A proline set in a helix, with nonpolar and amide side chains nearby, marks the site on protein YffB from Burkholderiales that this nanobody is designed to cover. All structures here are computed, and every verdict on binding comes from a prediction rather than a measurement.

Target, possibly one domain of the protein: MDEWQNRDMITLYGIPNCDTVKKARAWLDSQGLAYTFHNFKRQGVPLDRIPVWSQALGWERLINRQGMTWQKLTDKQKADAGKLAGAMALMQAESSVIKRPIVEWQDPITTTITLGFDTQTWSMQADELKDNERRASLAKAAG

Starting nanobody: QVQLQESGGGLVQAGGSLRLSCAASGNIDSNNYMGWYRQAPGKEREFVAAIYGEEYETYADSVKGRFTISRDNAKNTVYLQMNSLKPEDTAVYYCASYLLRYWGQGTQVTVSS

Predicted structure:
């Protein structure tokens, strides 16, 4: 694997003091799964990743319209966020509006993006990631 | 399944221009996101520009104002117009689609001083 592909196969994006993010990180630790944590407040919102998340999940699903950050927006800001360009700008400017965690599961065979934390779904993702690693290793050894 | 083919690379003097093309085949819906990335020798692959849907474009800070991404949906092709090229832009340029799952083979861009 070349160096740019030696990153952890799991990247978790969010805010560290969020309860759901804390539970998700504790779960990954309990499973012995290595991950990278991207802290929106310290590292900013990654411009190249928002469109990728939008393709996987739908850009409208990324925005929390029930929290205080959304409630404090002006009517114009809320209307603008009903369109793709405005939603992108809002997420870049106000990371607290982004639902979290967003998780990228990258293995040798596929990339899956999930939103939130759910132990049943995450157990299936972790198993699939491990299975795909085994299949990729077997294919390499056979070739 | 999506196949990506880059073209348009070459050798150019600093200050010059090149236009890269990325032709995509396969499922058109998978190509709603198209991105350009580059990798210089000894460096990690880095983001250059992306287009999502009809109207959303984003650029790395290092190329803003010099590079323009565009798309011709009828030809299922994405372009990267690179102006005011610098030696620091020397790299293999890759296009990527569908959750960064599909990548082209890359096209070499070399900018001489």
């Amino acid at each position: 694997m070349d160096e740019w592909q030696n990153r952890d196969m799991i990247t978790l994006y969010g805010i560290p003091n969020c309860d759901t993010v804390k539970k998700a990180r504790a779960w990954l630790d309990s499973q012995g799964l290595a991950y990278t944590f991207h802290n929106f407040k310290r590292q900013g919102v990654p411009l190249d990743r928002i469109p990728v998340w939008s393709q996987a999940l739908g850009w409208e699903r990324l925005i929390n319209r029930q929290g205080m950050t959304w409630q404090k927006l002006t009517d114009k800001q809320k209307a603008d966020a009903g369109k793709l360009a405005g939603a992108m700008a809002l997420m870049q400017a106000e990371s607290s509006v982004i639902k979290r965690p967003i998780v990228e599961w990258q293995d040798p065979i596929t990339t899956t993006i999930t939103l939130g934390f759910d132990t049943q779904t995450w157990s299936m993702q972790a198993d699939e990631l491990k299975d795909n690693e085994r299949r990729a290793s077997l294919a390499k050894a056979a070739g | 399944q999506v196949q990506l083919q880059e073209s348009g690379g070459g050798l150019v003097q600093a200050g010059g221009s090149l236009r890269l093309s990325c032709a995509a085949s396969g499922n058109i819906d998978s190509n709603n996101y198209m991105g350009w990335y580059r990798q210089a020798p000894g460096k990690e692959r880095e983001f250059v520009a992306a287009i999502y849907g009809e109207e959303y474009e984003t650029y790395a800070d290092s190329v803003k104002g010099r590079f323009t991404i565009s798309r011709d949906n009828a030809k299922n092709t994405v372009y990267l117009q690179m102006n005011s090229l610098k030696p620091e832009d020397t790299a293999v340029y890759y296009c990527a689609s569908y959750l960064l799952r599909y990548w082209g083979q890359g096209t070499q861009v070399t900018v001489s001083s």

Residues are numbered sequentially along each chain, not by an antibody scheme. The proline is the target's Pro51, and the binder's Tyr33 in CDR1 and Tyr52 and Tyr56 in CDR2 all lie against it. CDR3 reaches the target's Ile109 to Thr111. Each mutant is compared with its parent, the best design up to that point.

## Positions 56, 99 and 101

The binder's Tyr56 rests on the target's Pro51, Leu84 and Met88 and hydrogen-bonds to Gln92. Binder Leu99 touches target Thr111, while binder Arg101 lies against Ile109 and Thr110 and bonds to the Ile109 backbone. What do Y56F, L99Y and R101M do together?

The modelled interaction gets much weaker, and the parent stays. No reliable pose emerges. Removing hydrogen-bonding groups while enlarging position 99 could explain this, but the effects cannot be separated.

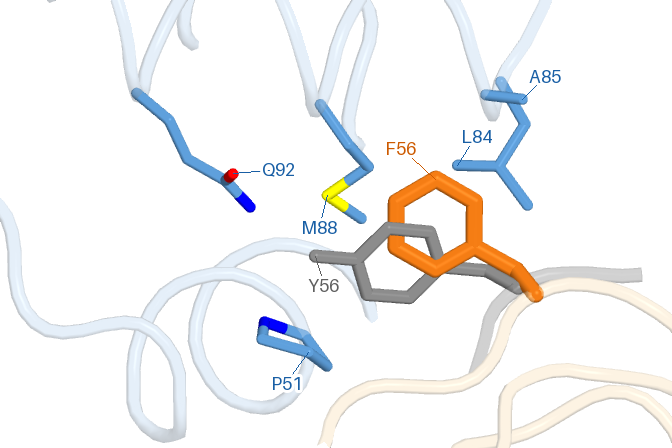
Y56F, overlaid on the parent's pose near target Pro51, Met88 and Gln92, with the old side chain gray, the new one orange and target residues blue. Each close-up shows one of several predicted models, with close polar atoms joined by dashes; the text counts only contacts that most of the models share.

## Position 32

The binder's Asn32, in CDR1, only grazes the target's Gln55. How does N32Y fare?

It is a better predicted binder and becomes the parent. Tyr32 still only grazes Gln55, but binder Leu100 now meets target Arg49. The benefit may be indirect, since the tyrosine's own contacts do not explain it.

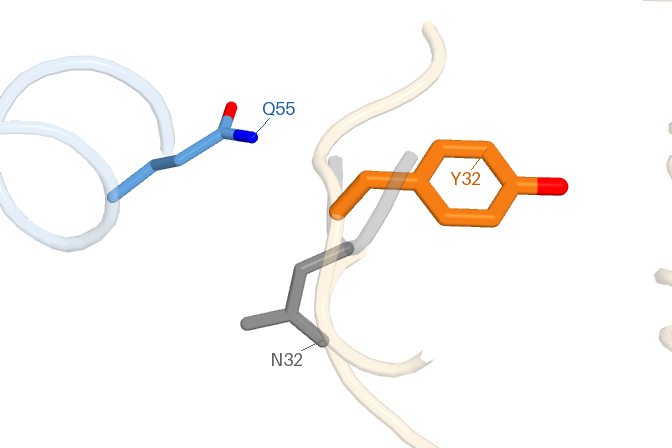
N32Y beside target Gln55.

## Positions 30, 52 and 58

The binder's Tyr52 covers the target's Pro51, Ser54, Gln55, Leu84 and Met88, and hydrogen-bonds to the Ser54 backbone. Binder Ser30 has no lasting contact, and binder Thr58 brushes target Leu47. What follows from S30D, Y52F and T58L?

Predicted binding weakens, so the parent is kept. Asp30 stays clear of the target, and Leu58 settles against Leu47, Pro51 and Met88. Phe52, however, loses Ser54 and Gln55, and binder Tyr56 loses Pro51 and its bond to Gln92. The missing hydroxyl may contribute, as may crowding by leucine.

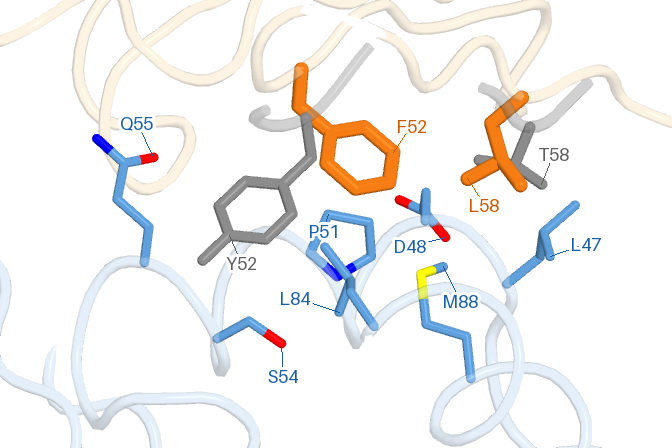
Y52F and T58L among target Leu47, Pro51, Ser54 and Met88.

## Position 98

The binder's Tyr98, in CDR3, makes only glancing contact with the target's Gln55. What does Y98N do?

This mutant is a far poorer predicted binder and is set aside. It has no dependable pose. So light a contact does not account for the loss; perhaps the ring supports the shape of the binder's loops.

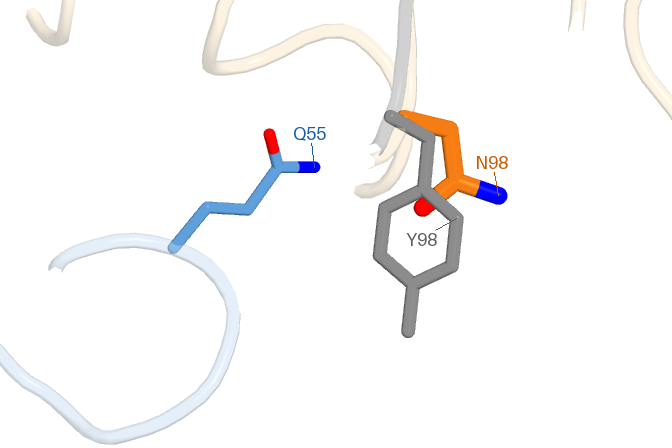
Y98N near target Gln55.

## Position 52

The binder's Tyr52 spans the target's Pro51, Leu84 and Met88 and bonds to the Ser54 backbone. How does histidine compare, in Y52H?

The modelled interaction becomes much weaker, leaving the parent in place. The complex cannot be modelled with confidence. Histidine is shorter and more polar, so it probably cannot both cover the nonpolar patch and reach that backbone.

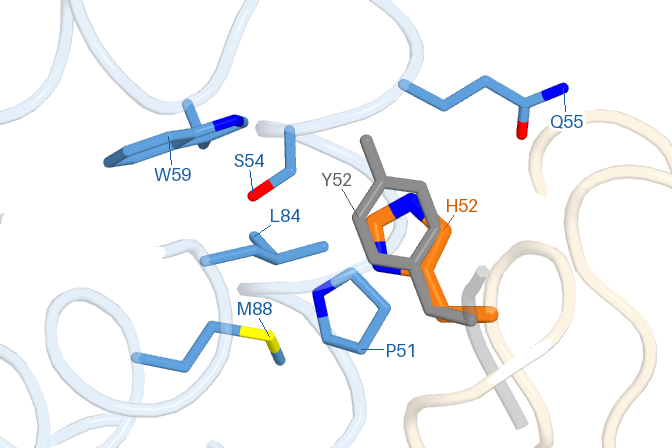
Y52H with target Pro51, Ser54, Leu84 and Met88.

## Position 100

The binder's Leu100, in CDR3, leans on the target's Arg49 and Val52. What happens with its isomer, in L100I?

Predicted binding is about the same, and the parent is retained. Ile100 leaves those partners and skims Gln106 and Thr111. Binder Tyr98 gains target Ala56, while binder Arg45 loses target Trp4. These shifts may offset one another.

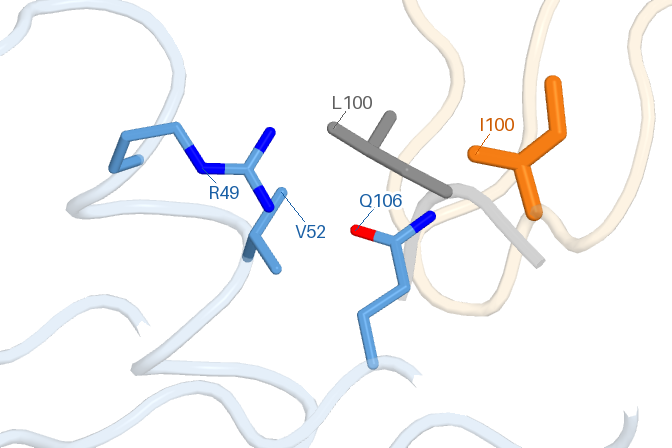
L100I near target Arg49, Val52 and Gln106.

## Positions 33, 59 and 100

The binder's Tyr33 sits on the target's Pro51 and Val52, its Tyr59 brushes Leu47, and its Leu100 meets Arg49 and Val52. How do Y33F, Y59S and L100F fare together?

They give a poorer predicted binder, which is dropped. Phe33 keeps its partners and adds a backbone hydrogen bond to target Gln55, and Ser59 still brushes Leu47. Phe100 gives up Arg49 and Val52 and only skims Ile109. A poor fit for that ring is plausible, though not isolated.

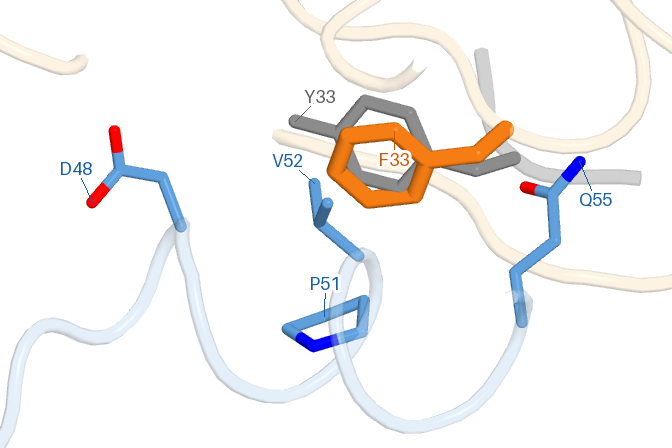
Y33F beside target Pro51, Val52 and Gln55.

## Positions 32, 56 and 99

In the parent, binder Tyr32 grazes target Gln55, and binder Tyr56 touches Pro51 and Met88 and bonds to Gln92. Binder Leu99 nestles among the target's Val52, Ala56, Thr111 and Ile113. What comes of Y32R, Y56W and L99S?

The modelled interaction is far weaker, and the parent stands. No trustworthy pose is found. Serine may leave a nonpolar gap and tryptophan may not fit, but any of the three mutations could contribute.

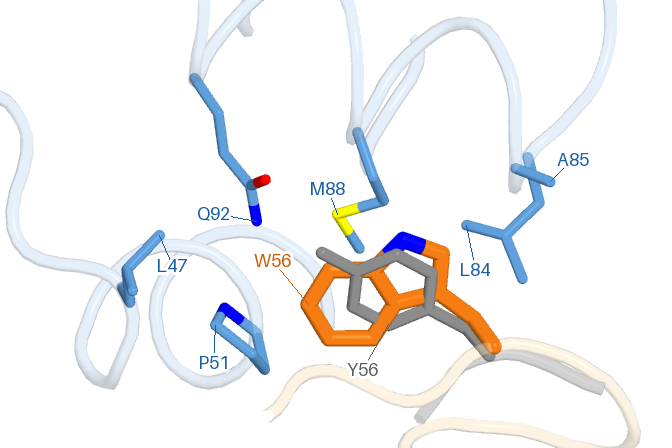
Y56W near target Pro51, Met88 and Gln92.

## Position 33

The binder's Tyr33 lies on the target's Pro51 and Val52. What does Y33F do alone?

The modelled interaction gets stronger, making this the new parent. Phe33 keeps the same partners, while binder Leu99 gains target Gln55 and binder Leu100 loses Arg49. A plain ring probably suits this nonpolar spot, where a hydroxyl could be buried without a partner. The earlier loss with Y33F therefore points to Y59S, L100F or the combination.

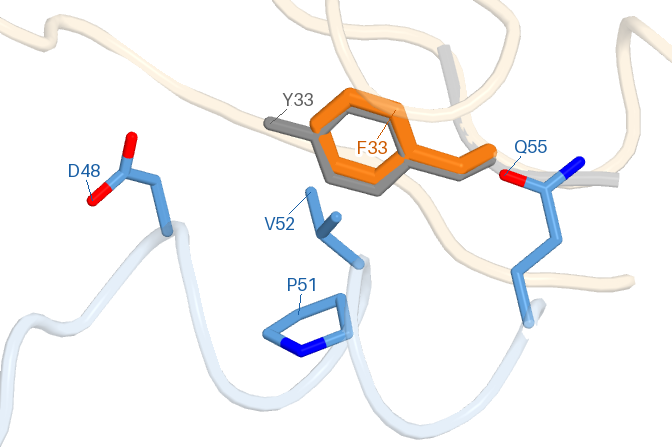
Y33F with target Asp48, Pro51 and Val52.

## Positions 59, 98 and 100

The binder's Tyr59 and Tyr98 lightly touch the target's Leu47 and Gln55, respectively, and its Leu100 rests on Val52. What is the effect of Y59M, Y98N and L100Q?

Predicted binding falls sharply, and none is carried forward. The model finds no convincing pose. Y98N did similar damage alone, so this says little about the other two.

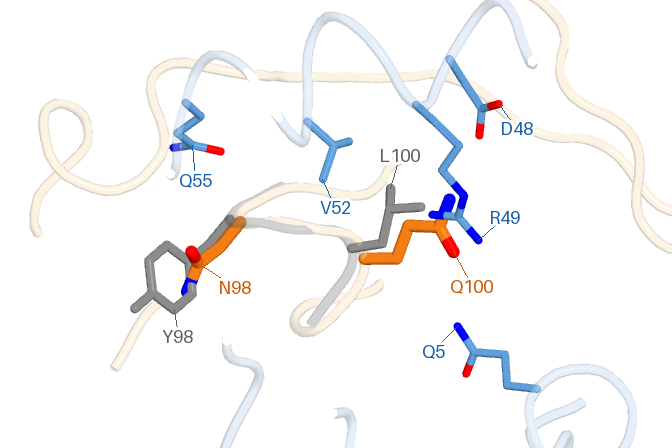
L100Q and Y98N, overlaid on the parent's pose near target Arg49, Val52 and Gln55.

## Position 58

The binder's Thr58, in CDR2, just reaches the target's Leu47 and Gln92. What does trading its hydroxyl for a methyl do, in T58V?

The modelled interaction is essentially unchanged, and the parent remains. Val58 sits against Leu47, a sensible nonpolar pairing that seems to add little by itself.

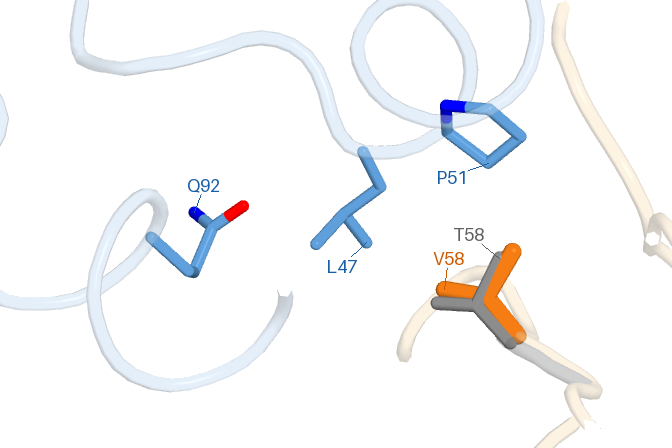
T58V near target Leu47, Pro51 and Gln92.

## Positions 29, 32 and 58

The binder's Asp29 hydrogen-bonds through its backbone to the target's Gln55, which binder Tyr32 grazes. Binder Thr58 just reaches Leu47 and Gln92. How do D29S, Y32K and T58V fare?

The result is a better predicted binder, and all three pass into the new parent. Ser29 leaves the target, but binder Asn31 and the backbones of Lys32 and Phe33 now hydrogen-bond to Gln55. Val58 meets Leu47, and binder Tyr56 loses Pro51. Since T58V alone was neutral, the gain probably involves CDR1 settling around Gln55, though neither CDR1 mutation can be singled out.

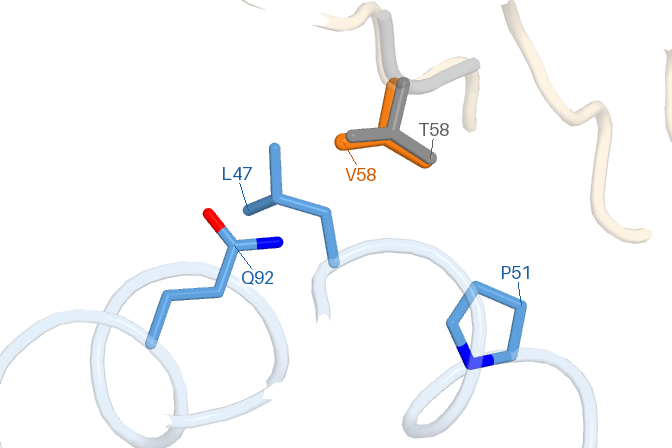
T58V with target Leu47, Pro51 and Gln92.

## Position 52 again

The binder's Tyr52 still bridges the target's Pro51, Ser54, Gln55, Leu84 and Met88, with a bond to the Ser54 backbone. What does Y52I do?

It makes a much poorer predicted binder and is discarded. Ile52 keeps Pro51, Ser54 and Gln55 but loses Leu84, Met88 and the hydrogen bond. Binder Lys32 and Tyr56 lose their bonds to target Gln55 and Gln92. Nonpolar character alone seems insufficient without tyrosine's reach and hydroxyl.

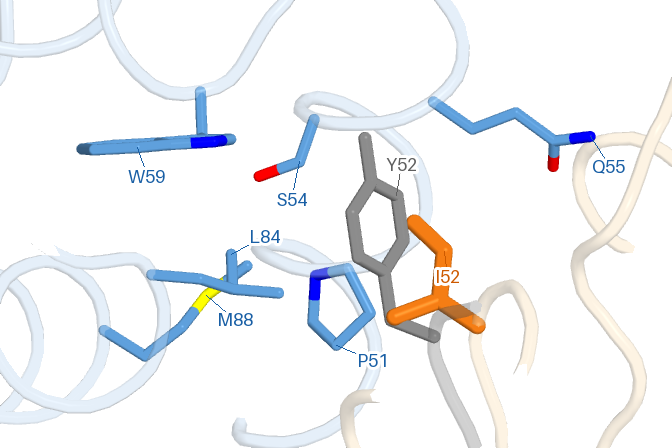
Y52I among target Pro51, Ser54, Leu84 and Met88.

## Positions 33, 52 and 99

The binder's Phe33 covers the target's Pro51, Val52 and Gln55, its Tyr52 stretches from Ser54 to Met88, and its Leu99 contacts Val52, Gln55, Ala56 and Thr111. What follows from F33I, Y52D and L99A?

The modelled interaction weakens greatly, so the parent holds. No credible pose remains. All three side chains shrink, and aspartate brings charge to a largely nonpolar patch, so there are several likely causes.

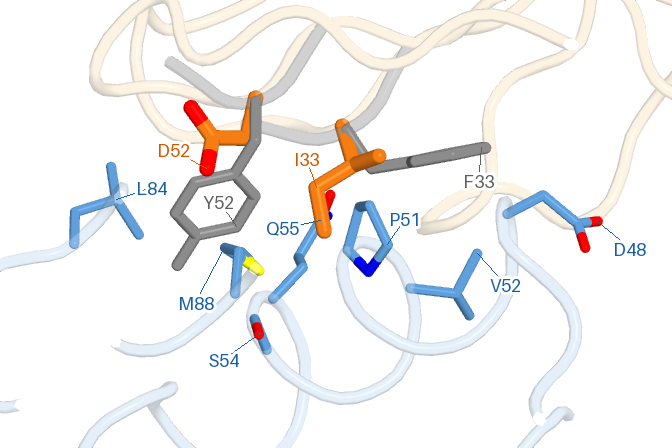
Y52D and F33I, overlaid on the parent's pose near target Pro51, Val52 and Met88.

## Positions 33, 56 and 98

Binder Tyr56 now lies on the target's Leu84, Ala85 and Met88 and bonds to Gln92. Binder Phe33 covers Pro51, Val52 and Gln55, and binder Tyr98 grazes Gln55. How do F33L, Y56W and Y98H compare?

Predicted binding is far weaker, and the mutant is not kept. His98 gains a hydrogen bond to Gln55, but Leu33 covers less and Trp56 trades Leu84 and Gln92 for Pro51. Binder Tyr52 loses Met88 and its Ser54 bond. The bulky tryptophan may displace its neighbour, though it is not tested alone.

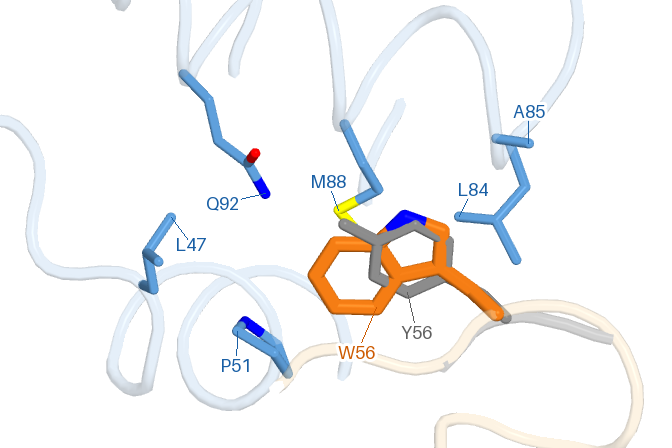
Y56W among target Pro51, Ala85, Met88 and Gln92.

## Position 56

The binder's Tyr56 combines packing on the target's Leu84, Ala85 and Met88 with a bond to Gln92. What happens with Y56L?

A much weaker modelled interaction results, and the parent stays. Leu56 keeps the nonpolar partners but cannot bond to Gln92. Binder Tyr52 loses Met88, and binder Arg101 loses its bonds to the target's Asp107 and Pro108 backbones. Tyrosine's ring and hydroxyl may help seat the whole nanobody.

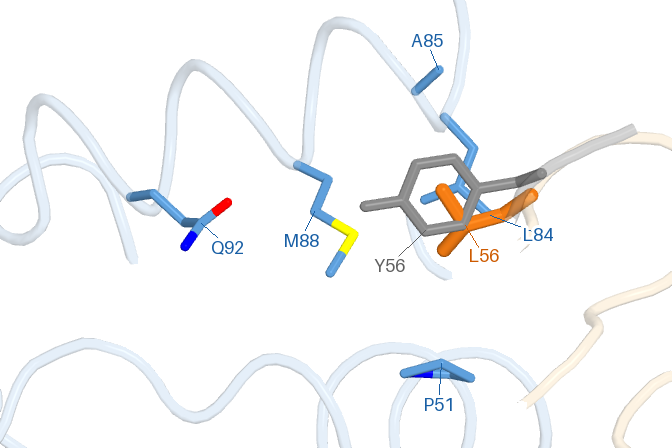
Y56L beside target Leu84, Ala85, Met88 and Gln92.

## Positions 33, 100 and 101

The binder's Arg101 hydrogen-bonds to the target's Thr111 and the backbones of Asp107, Pro108 and Thr110. Binder Leu100 touches Val52, and binder Phe33 covers Pro51, Val52 and Gln55. What do F33Y, L100P and R101L do?

This is a far poorer predicted binder, and it goes no further. Leu101 loses the hydrogen bonds and only brushes target Trp4, Pro100 has no lasting contact, and Tyr33 covers less of Gln55. Losing arginine's hold is a plausible cause, but proline may distort CDR3, and F33Y undoes an earlier gain.

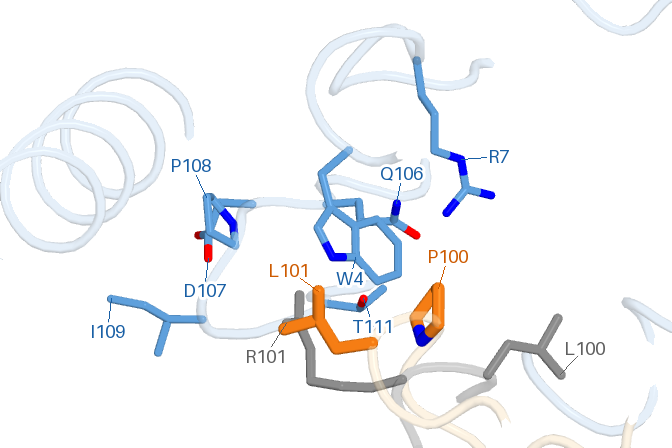
R101L and L100P near target Trp4, Asp107, Pro108 and Thr111.

## Positions 33, 98 and 99

The binder's Phe33 rests on the target's Pro51, Val52 and Gln55, its Tyr98 grazes Gln55, and its Leu99 meets Val52, Gln55, Ala56 and Thr111. What comes of F33I, Y98V and L99I?

The modelled interaction gets much weaker, and the parent is kept. The pose shifts: Val98 moves to target Asp48 and Arg49, Ile99 loses Gln55 and Ala56, and binder Arg101 nears the like-charged Arg49. Ile33 keeps its packing, but CDR1's bonds to Gln55 and binder Tyr52's bond to Ser54 disappear. Side chains branched close to the backbone may collectively reshape the loops.

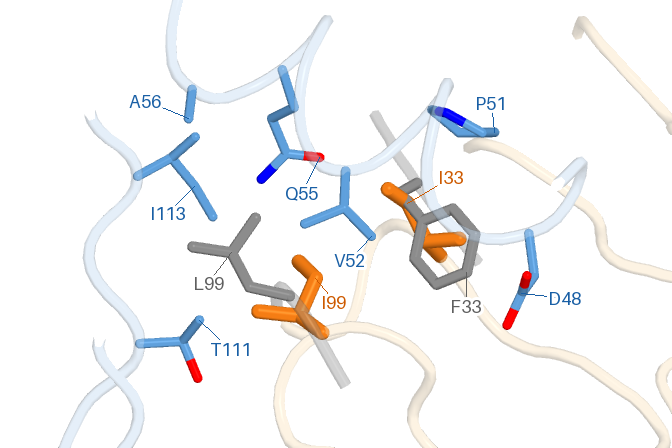
L99I and F33I with target Pro51, Val52, Gln55 and Thr111.

## What the target favors

The best design carries D29S, N32K (by way of tyrosine), Y33F and T58V. It is a far better predicted binder than the start, with a confidently modelled interface.

Final nanobody: QVQLQESGGGLVQAGGSLRLSCAASGNISSNKFMGWYRQAPGKEREFVAAIYGEEYEVYADSVKGRFTISRDNAKNTVYLQMNSLKPEDTAVYYCASYLLRYWGQGTQVTVSS

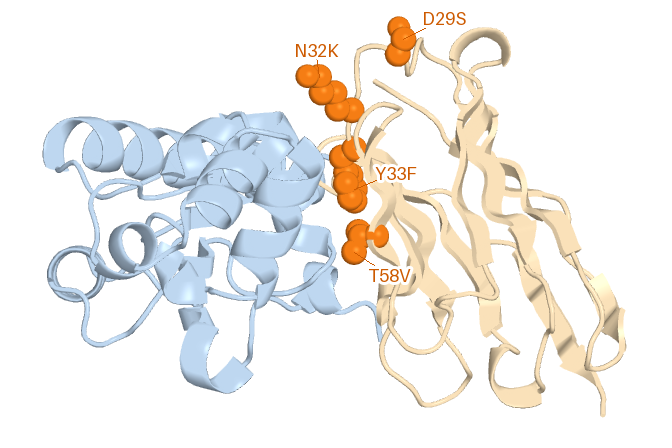
The final complex, target pale blue and binder pale orange, with side chains that differ from the start as orange spheres.

The predictions favor an aromatic core around the target's Pro51. At binder position 33, phenylalanine suits Pro51 and Val52 better than tyrosine does. Positions 52 and 56 favor tyrosine, whose ring covers the Leu84 and Met88 patch and whose hydroxyl can reach the Ser54 backbone or Gln92. Around this core, the models favor a CDR1 that hydrogen-bonds to target Gln55, largely through its backbone.

In CDR3, the best design keeps Leu99 against the target's Val52 and Ala56, and Arg101 against the backbone from Asp107 to Thr110, although neither is tested alone. There is some latitude at binder position 58, for threonine or valine, and at 100, for leucine or isoleucine.

The predictions argue against histidine or isoleucine at binder position 52, leucine at 56 and asparagine at 98, where tyrosine matters despite hardly touching the target.